A helical surface that mixes hydrophobic side chains with charges of both signs poses a chemical problem: a binder must cover the nonpolar groups while leaving the charged ones paired or in water. Here that surface belonged to an HTH arsR-type domain-containing protein from Paracoccaceae, and the binder was a nanobody.

Target sequence: MKPSKTQERNAAFFNALSHRRRQMLCEILLKQGSNGLPYGALLYKSGLKTATLAHHLRFMDQGGILKRKQKGRETWISVDIAHLRNASIEFTQSVATV

Starting nanobody: QVQLQESGGGLVQAGGSLRLSCAASGSLDDAVFMGWYRQAPGKLRELVAAIIVGGLIEYADSVKGRFTISRDNAKNTVYLQMNSLKAEDTAVYYCNALQVSDGSYPLYWGQGTQVTVSS

Here is the predicted structure of the unmutated complex.
Amino acid sequence: MKPSKTQERNAAFFNALSHRRRQMLCEILLKQGSNGLPYGALLYKSGLKTATLAHHLRFMDQGGILKRKQKGRETWISVDIAHLRNASIEFTQSVATV
Amino acid sequence: QVQLQESGGGLVQAGGSLRLSCAASGSLDDAVFMGWYRQAPGKLRELVAAIIVGGLIEYADSVKGRFTISRDNAKNTVYLQMNSLKAEDTAVYYCNALQVSDGSYPLYWGQGTQVTVSS
């Protein structure tokens, strides 16, 4: 039996959050509101090295929890709040109603 | 493996307040969801309030402005402050937590605590 598309999305989402640094990055970005932060500011606030931040952001991208938006010369990174909320709640709620 | 224990339920008059506690037997630092559900007789279990990863907080529309969810990480405890209680808030209240760790995402439930609001 093959995994459903929903099962694959859920696995990527939870894998993206299965690290304390990625949960920390979510908190940093969420504190900035819907606009998030430019990449350089995120690097500074996280205290991570460039390669380490890129590694964690790649996992978060794969989980669908980031948005990227070009604003002038900078790329701004924010949390996709709707997806973060919906994936967390819908999985938990579907188990609660069975 | 984590166990959750609710406390603080009971009988209260309409307009009153209760504070529910959900104590965890272990760390919930990795939890992506910590929440309160309730189930009234003959109804499905419904979400009341949740703390989601990154500090996002969600409430059911029916409790907004009256209920407040919070957590004390040092005590591994989640609270639900319930003010301005109504008869329709009568239910068994359950806490839960969804952790995410390498390859698994266990969901833990407490046993439930009864809240009864009388007029």

All structures and effects described here were computed, not measured. Residues are numbered sequentially along each chain, without an antibody scheme, and each step was compared with the parent, the best design up to that point.

The first step combined E58K and Y105I. Framework Glu58 had formed a salt bridge with target Arg85 and touched Ile89, while Tyr105 in CDR3 lay against target Phe14 and Phe91. The pair was predicted to be deleterious. No reliable pose emerged, so repulsion from Arg85 and lost aromatic packing remained only possible causes.

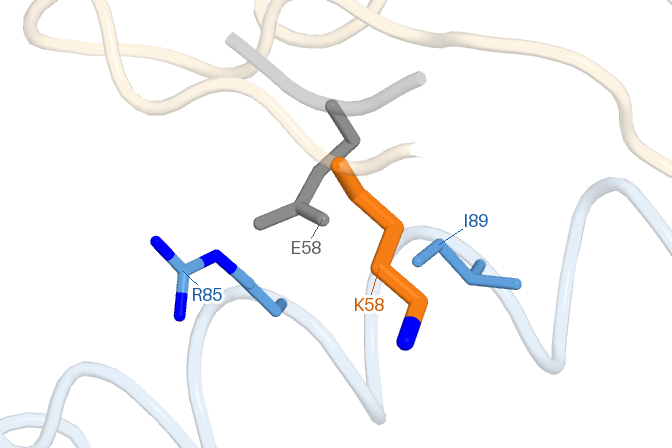
E58K beside target Arg85 and Ile89, with the old side chain gray, the new one orange and target residues blue. Only one of the repeated predictions is pictured each time, with dashes for its possible hydrogen bonds; some don't hold up in repeat predictions, and the text doesn't count them.

Next came G54R in CDR2 and D102E in CDR3. Gly54 had grazed target Glu27 and Leu30, and Asp102 had scarcely reached target Ser18. This step was computed to be strongly favorable and became the parent. Arg54 lay against Glu27, whereas Glu102 stayed marginal. Charge complementarity was a plausible reason, although neither edit was isolated and neighboring contacts also shifted.

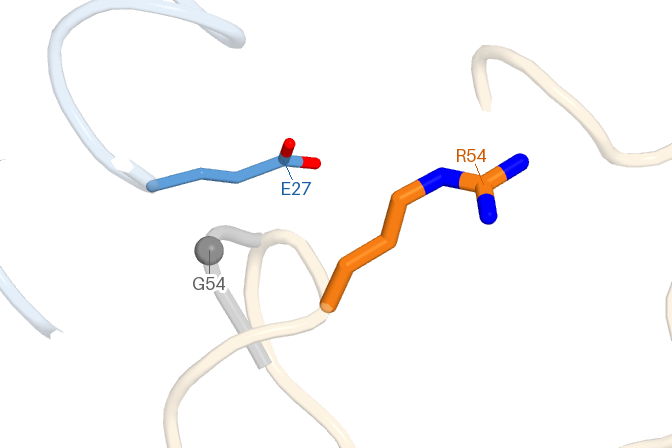
G54R near target Glu27, with the old binder superposed on the new pose.

F33S and V100Y altered Phe33 in CDR1, which covered target Ser88, Ile89 and Thr92, and Val100 in CDR3, which met target Phe14 and Ser18. Together they were predicted to be strongly deleterious. The complex could not be modelled with confidence; serine may have left the helix uncovered, or the tyrosine hydroxyl may have suited its nonpolar surroundings poorly.

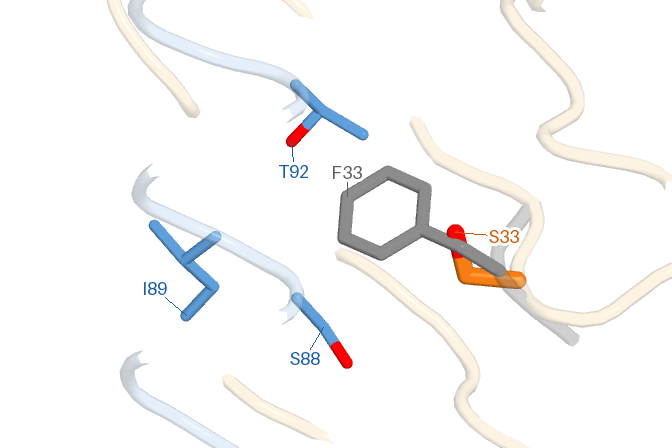
F33S superposed on the parent's pose, with target Ser88, Ile89 and Thr92.

V100F alone replaced the same valine beside target Phe14 and Ser18. Predicted to be beneficial, it was carried forward. Phe100 kept both contacts and added target Phe13, Leu17 and Phe91, suggesting that the larger ring filled a hydrophobic cluster that valine had only partly occupied.

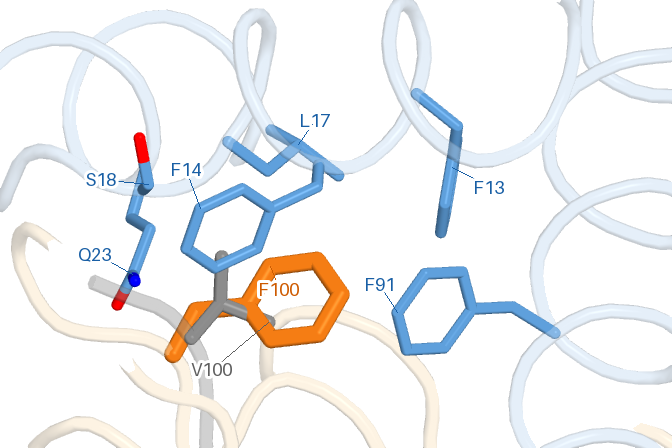
V100F among target Phe13, Phe14, Leu17, Ser18, Gln23 and Phe91.

E58M exchanged the glutamate paired with target Arg85 for a nonpolar side chain. The result was computed to be strongly unfavorable. Met58 touched target Arg85 and Ile89 but could form no salt bridge, and binder Arg54 lost the bridge it had made with target Glu27. The added hydrophobic contact apparently did not repay these polar losses.

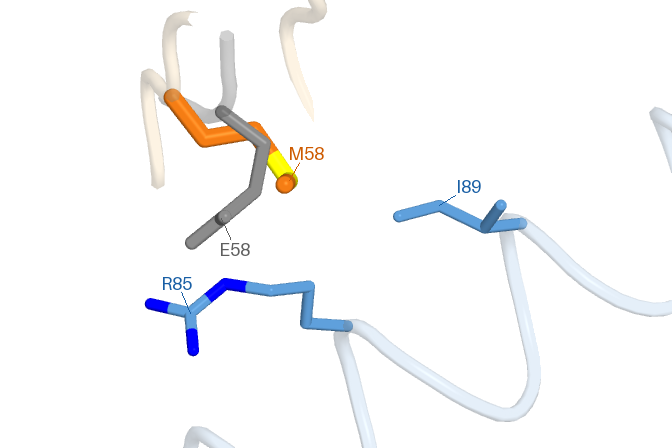
E58M with target Arg85 and Ile89.

D30N changed a CDR1 aspartate that lightly touched target Arg20 and Gln23, while R54G reverted the arginine paired with target Glu27. This combination was predicted to be strongly deleterious, and it gave no dependable pose. Loss of the salt bridge seemed the likelier cause, since binder Asp30 had made so little contact.

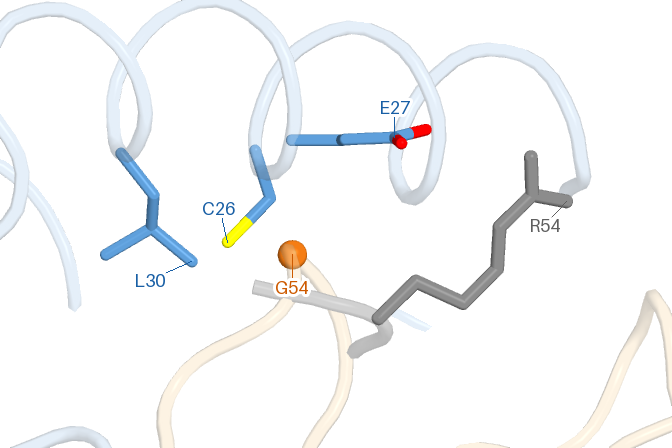
R54G superposed on the parent's pose, with target Cys26, Glu27 and Leu30.

G55E and E58T followed. Gly55 in CDR2 had only brushed target Leu30, and Glu58 still bridged to target Arg85. The pair was computed to be favorable and entered the parent. Glu55 rested on target Leu30 and Lys31, despite the like charge of Glu27 nearby, and Thr58 kept contact with Arg85. The salt bridge was thus dispensable in this setting, perhaps because threonine remained polar while position 55 added packing.

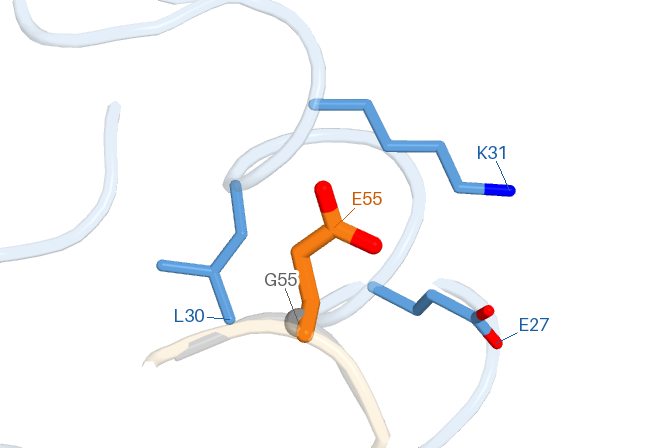
G55E beside target Glu27, Leu30 and Lys31.

I52L changed a CDR2 residue lying on target Leu84, Arg85 and Ser88, and Y105E replaced the ring on target Phe14, Phe91 and Val95. The step was predicted to be strongly deleterious. Leu52 retained the same partners, but Glu105 made no lasting contact. A carboxylate was probably a poor substitute for a ring on this nonpolar patch, though the altered branching at 52 could have contributed.

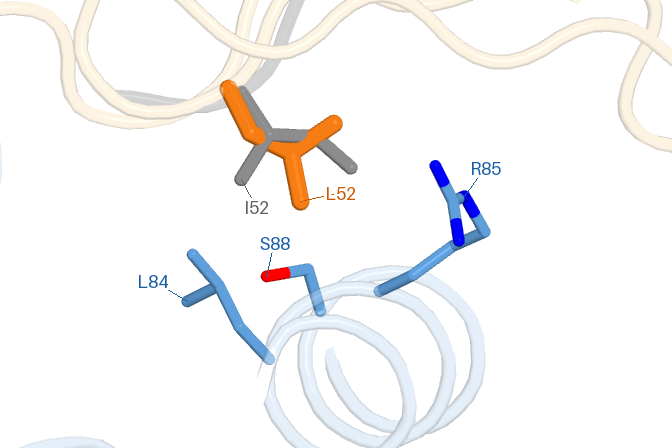
I52L with target Leu84, Arg85 and Ser88.

F100Y added a hydroxyl to the ring in the target's hydrophobic cluster, and G103D replaced a CDR3 glycine that skimmed target Phe14. These edits were computed to be strongly unfavorable. Tyr100 left the cluster, hydrogen bonding to the backbone of target Ser18 and touching His19, while Asp103 found no steady partner. The cost of burying a hydroxyl may have displaced the ring.

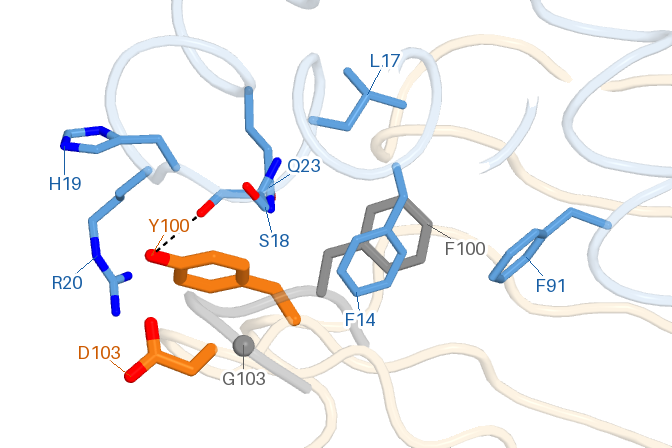
F100Y and G103D with target Phe14, Leu17, Ser18, His19, Arg20, Gln23 and Phe91.

D30S removed a charge at the edge of target Gln23. Its effect was predicted to be neutral, and the parent was retained. Ser30 only grazed target Arg20 and Gln23, consistent with a peripheral position.

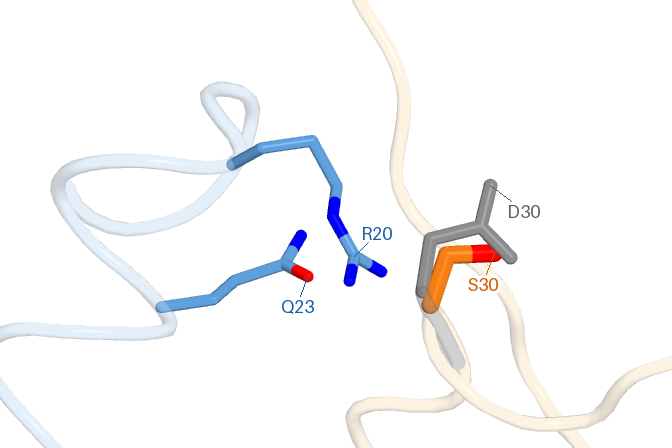
D30S near target Arg20 and Gln23.

T58D and F100M altered the threonine on target Arg85 and the phenylalanine in the hydrophobic cluster. Jointly they were predicted to be neutral and were not kept. Asp58 formed a salt bridge with Arg85, and Met100 reproduced the ring's contacts. Flexible, nonpolar methionine seemed able to fill the same space, although opposing effects could have cancelled.

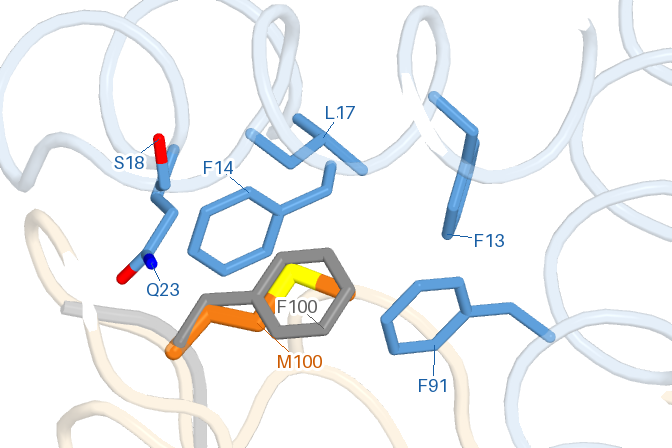
F100M among target Phe13, Phe14, Leu17, Ser18, Gln23 and Phe91.

G103F placed a ring where glycine had scarcely met target Phe14. The parent stood, as this edit was predicted to be neutral. Phe103 engaged Phe14 just as lightly, so its hydrophobic surface presumably went unused.

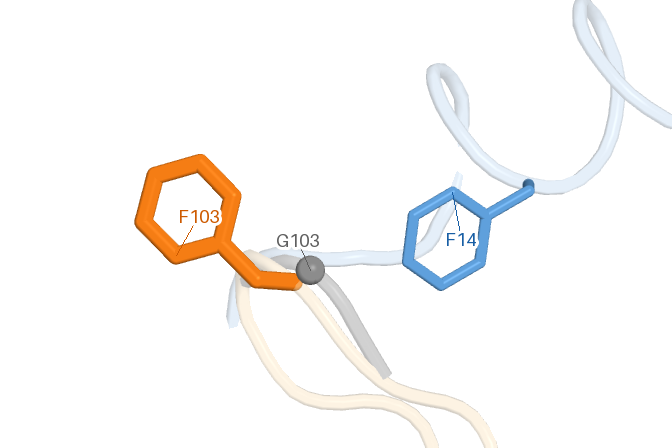
G103F near target Phe14.

D30T, at the margin of target Gln23, was paired with L56R in CDR2, where leucine had contacted target Leu30, Ile81, Leu84 and Arg85. The outcome was computed to be strongly unfavorable. Thr30 reached target Arg20, while Arg56 kept only Leu30 and Ile81. A positive charge probably fitted badly among these aliphatic residues and so near Arg85.

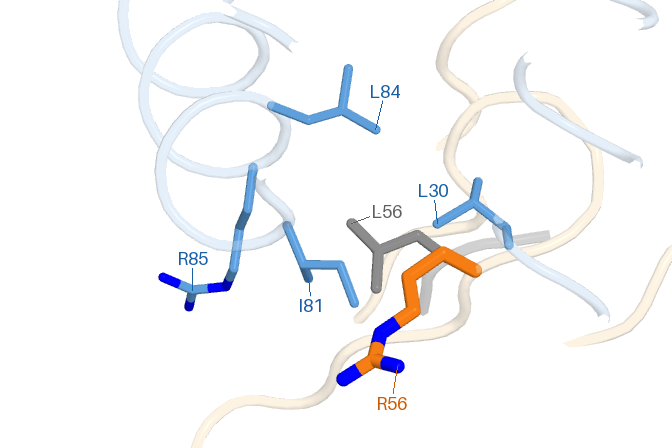
L56R with target Leu30, Ile81, Leu84 and Arg85.

G103D and Y105I changed the glycine near target Phe14 and the tyrosine spanning target Phe14, Phe91 and Val95. They were predicted to be deleterious. Asp103 had no stable contact, and Ile105 held both phenylalanines but not Val95, suggesting that this position needed reach as well as hydrophobicity. The aspartate's share could not be separated.

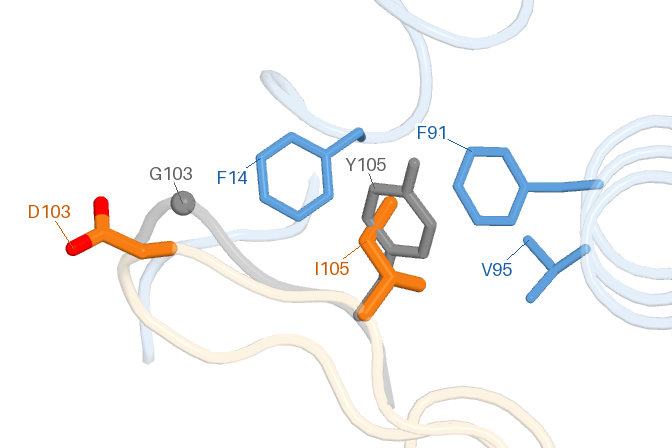
Y105I and G103D with target Phe14, Phe91 and Val95.

D30T, again beside target Gln23, was then combined with E55R, which reversed the charge lying on target Leu30 and Lys31 near Glu27. Predicted to be neutral, the pair was not adopted. Thr30 remained peripheral and Arg55 preserved the packing, so contact appeared to matter more than the sign of the charge at 55.

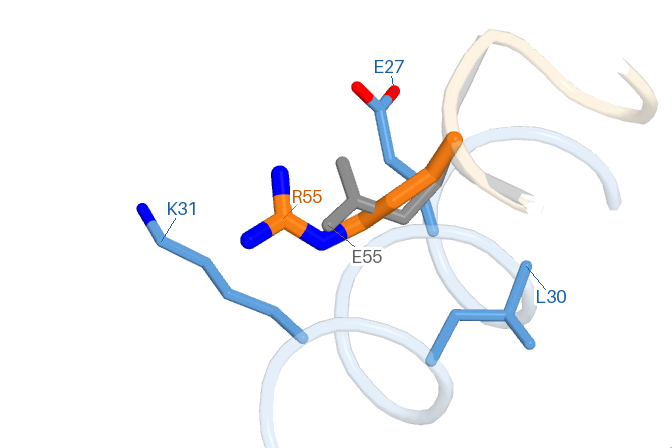
E55R beside target Glu27, Leu30 and Lys31.

E55G and E102D restored starting residues. Glu55 had rested on target Leu30 and Lys31, and Glu102 had shared a backbone hydrogen bond with target Ser18. The reversion was computed to be strongly unfavorable. Gly55 hardly reached Leu30, Asp102 lost steady contact, and the bridge from binder Arg54 to target Glu27 disappeared. Either glutamate may therefore have helped to seat its loop.

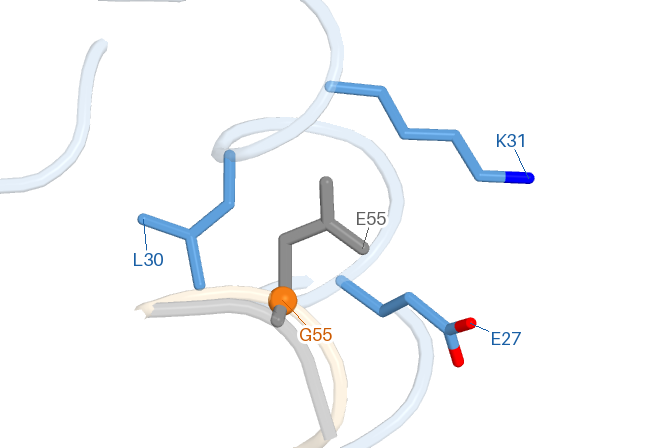
E55G beside target Glu27, Leu30 and Lys31.

R54P and L56E replaced the partner of target Glu27 and the leucine on target Leu30, Ile81, Leu84 and Arg85. This step was predicted to be strongly deleterious, and the binder could not be placed reliably. A lost salt bridge, a loop constrained by proline and a charge on nonpolar surface were all plausible causes.

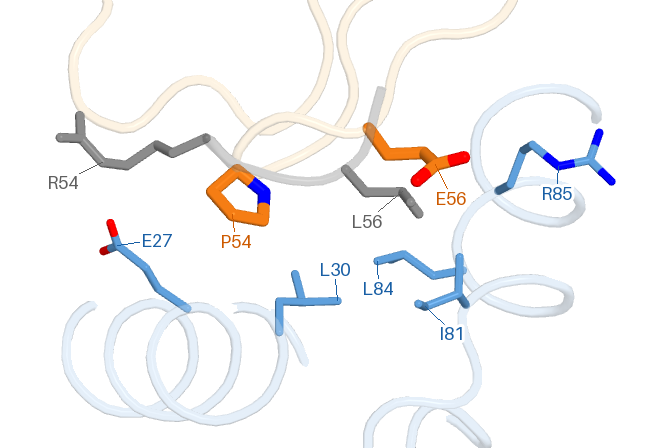
L56E and R54P with target Glu27, Leu30, Ile81, Leu84 and Arg85.

V53L enlarged a CDR2 valine touching target Gln23, Cys26 and Leu84, while L107S shortened a CDR3 leucine on target Val95 and Ala96. The pair was computed to be unfavorable. Leu53 added target Leu17 and Leu30, but Ser107 merely brushed Val95. Lost packing at 107 may have outweighed the additions, which were not necessarily helpful themselves.

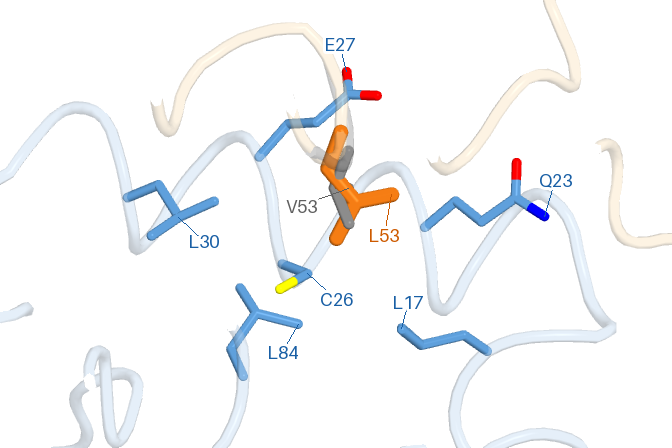
V53L with target Leu17, Gln23, Cys26, Glu27, Leu30 and Leu84.

The best design overall carried G54R, G55E, E58T, V100F and D102E. Together these edits were predicted to be strongly beneficial relative to the start, and the interface was modelled with confidence.

Final nanobody: QVQLQESGGGLVQAGGSLRLSCAASGSLDDAVFMGWYRQAPGKLRELVAAIIVRELITYADSVKGRFTISRDNAKNTVYLQMNSLKAEDTAVYYCNALQFSEGSYPLYWGQGTQVTVSS

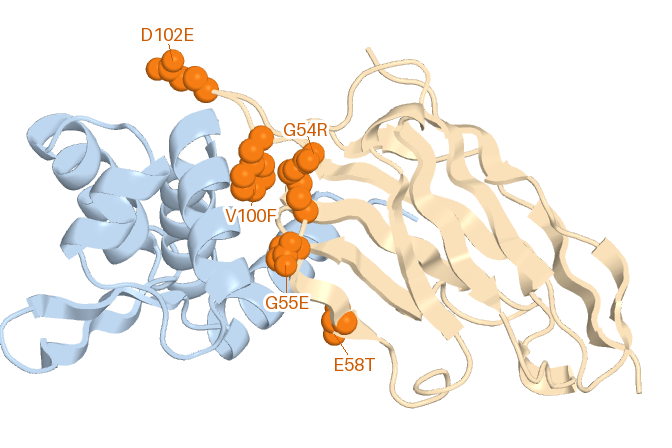
The final complex, with the target pale blue, the binder pale orange and side chains differing from the start as orange spheres.

The predictions favored a binder that covered the target's nonpolar helical faces broadly. In CDR3, this meant phenylalanine, or possibly methionine, at 100 in the cluster around target Phe14 and Phe91, with Tyr105 and Leu107 extending coverage to target Val95 and Ala96. Binder Phe33, Ile52, Val53 and Leu56 supplied further hydrophobic packing. At the polar positions, the models favored arginine at 54 facing target Glu27, a long side chain of either charge at 55, threonine or an acid at 58 beside target Arg85, and glutamate at 102. Binder positions 30 and 103 offered no evident gain.

The predictions argued against charge at 56 or 105, tyrosine at 100, serine at 33 or 107, glycine or proline at 54, glycine at 55, and methionine or lysine at 58. Most of these preferences were inferred from paired edits, so the best supported were the isolated ones: phenylalanine over valine at 100, and glutamate over methionine at 58.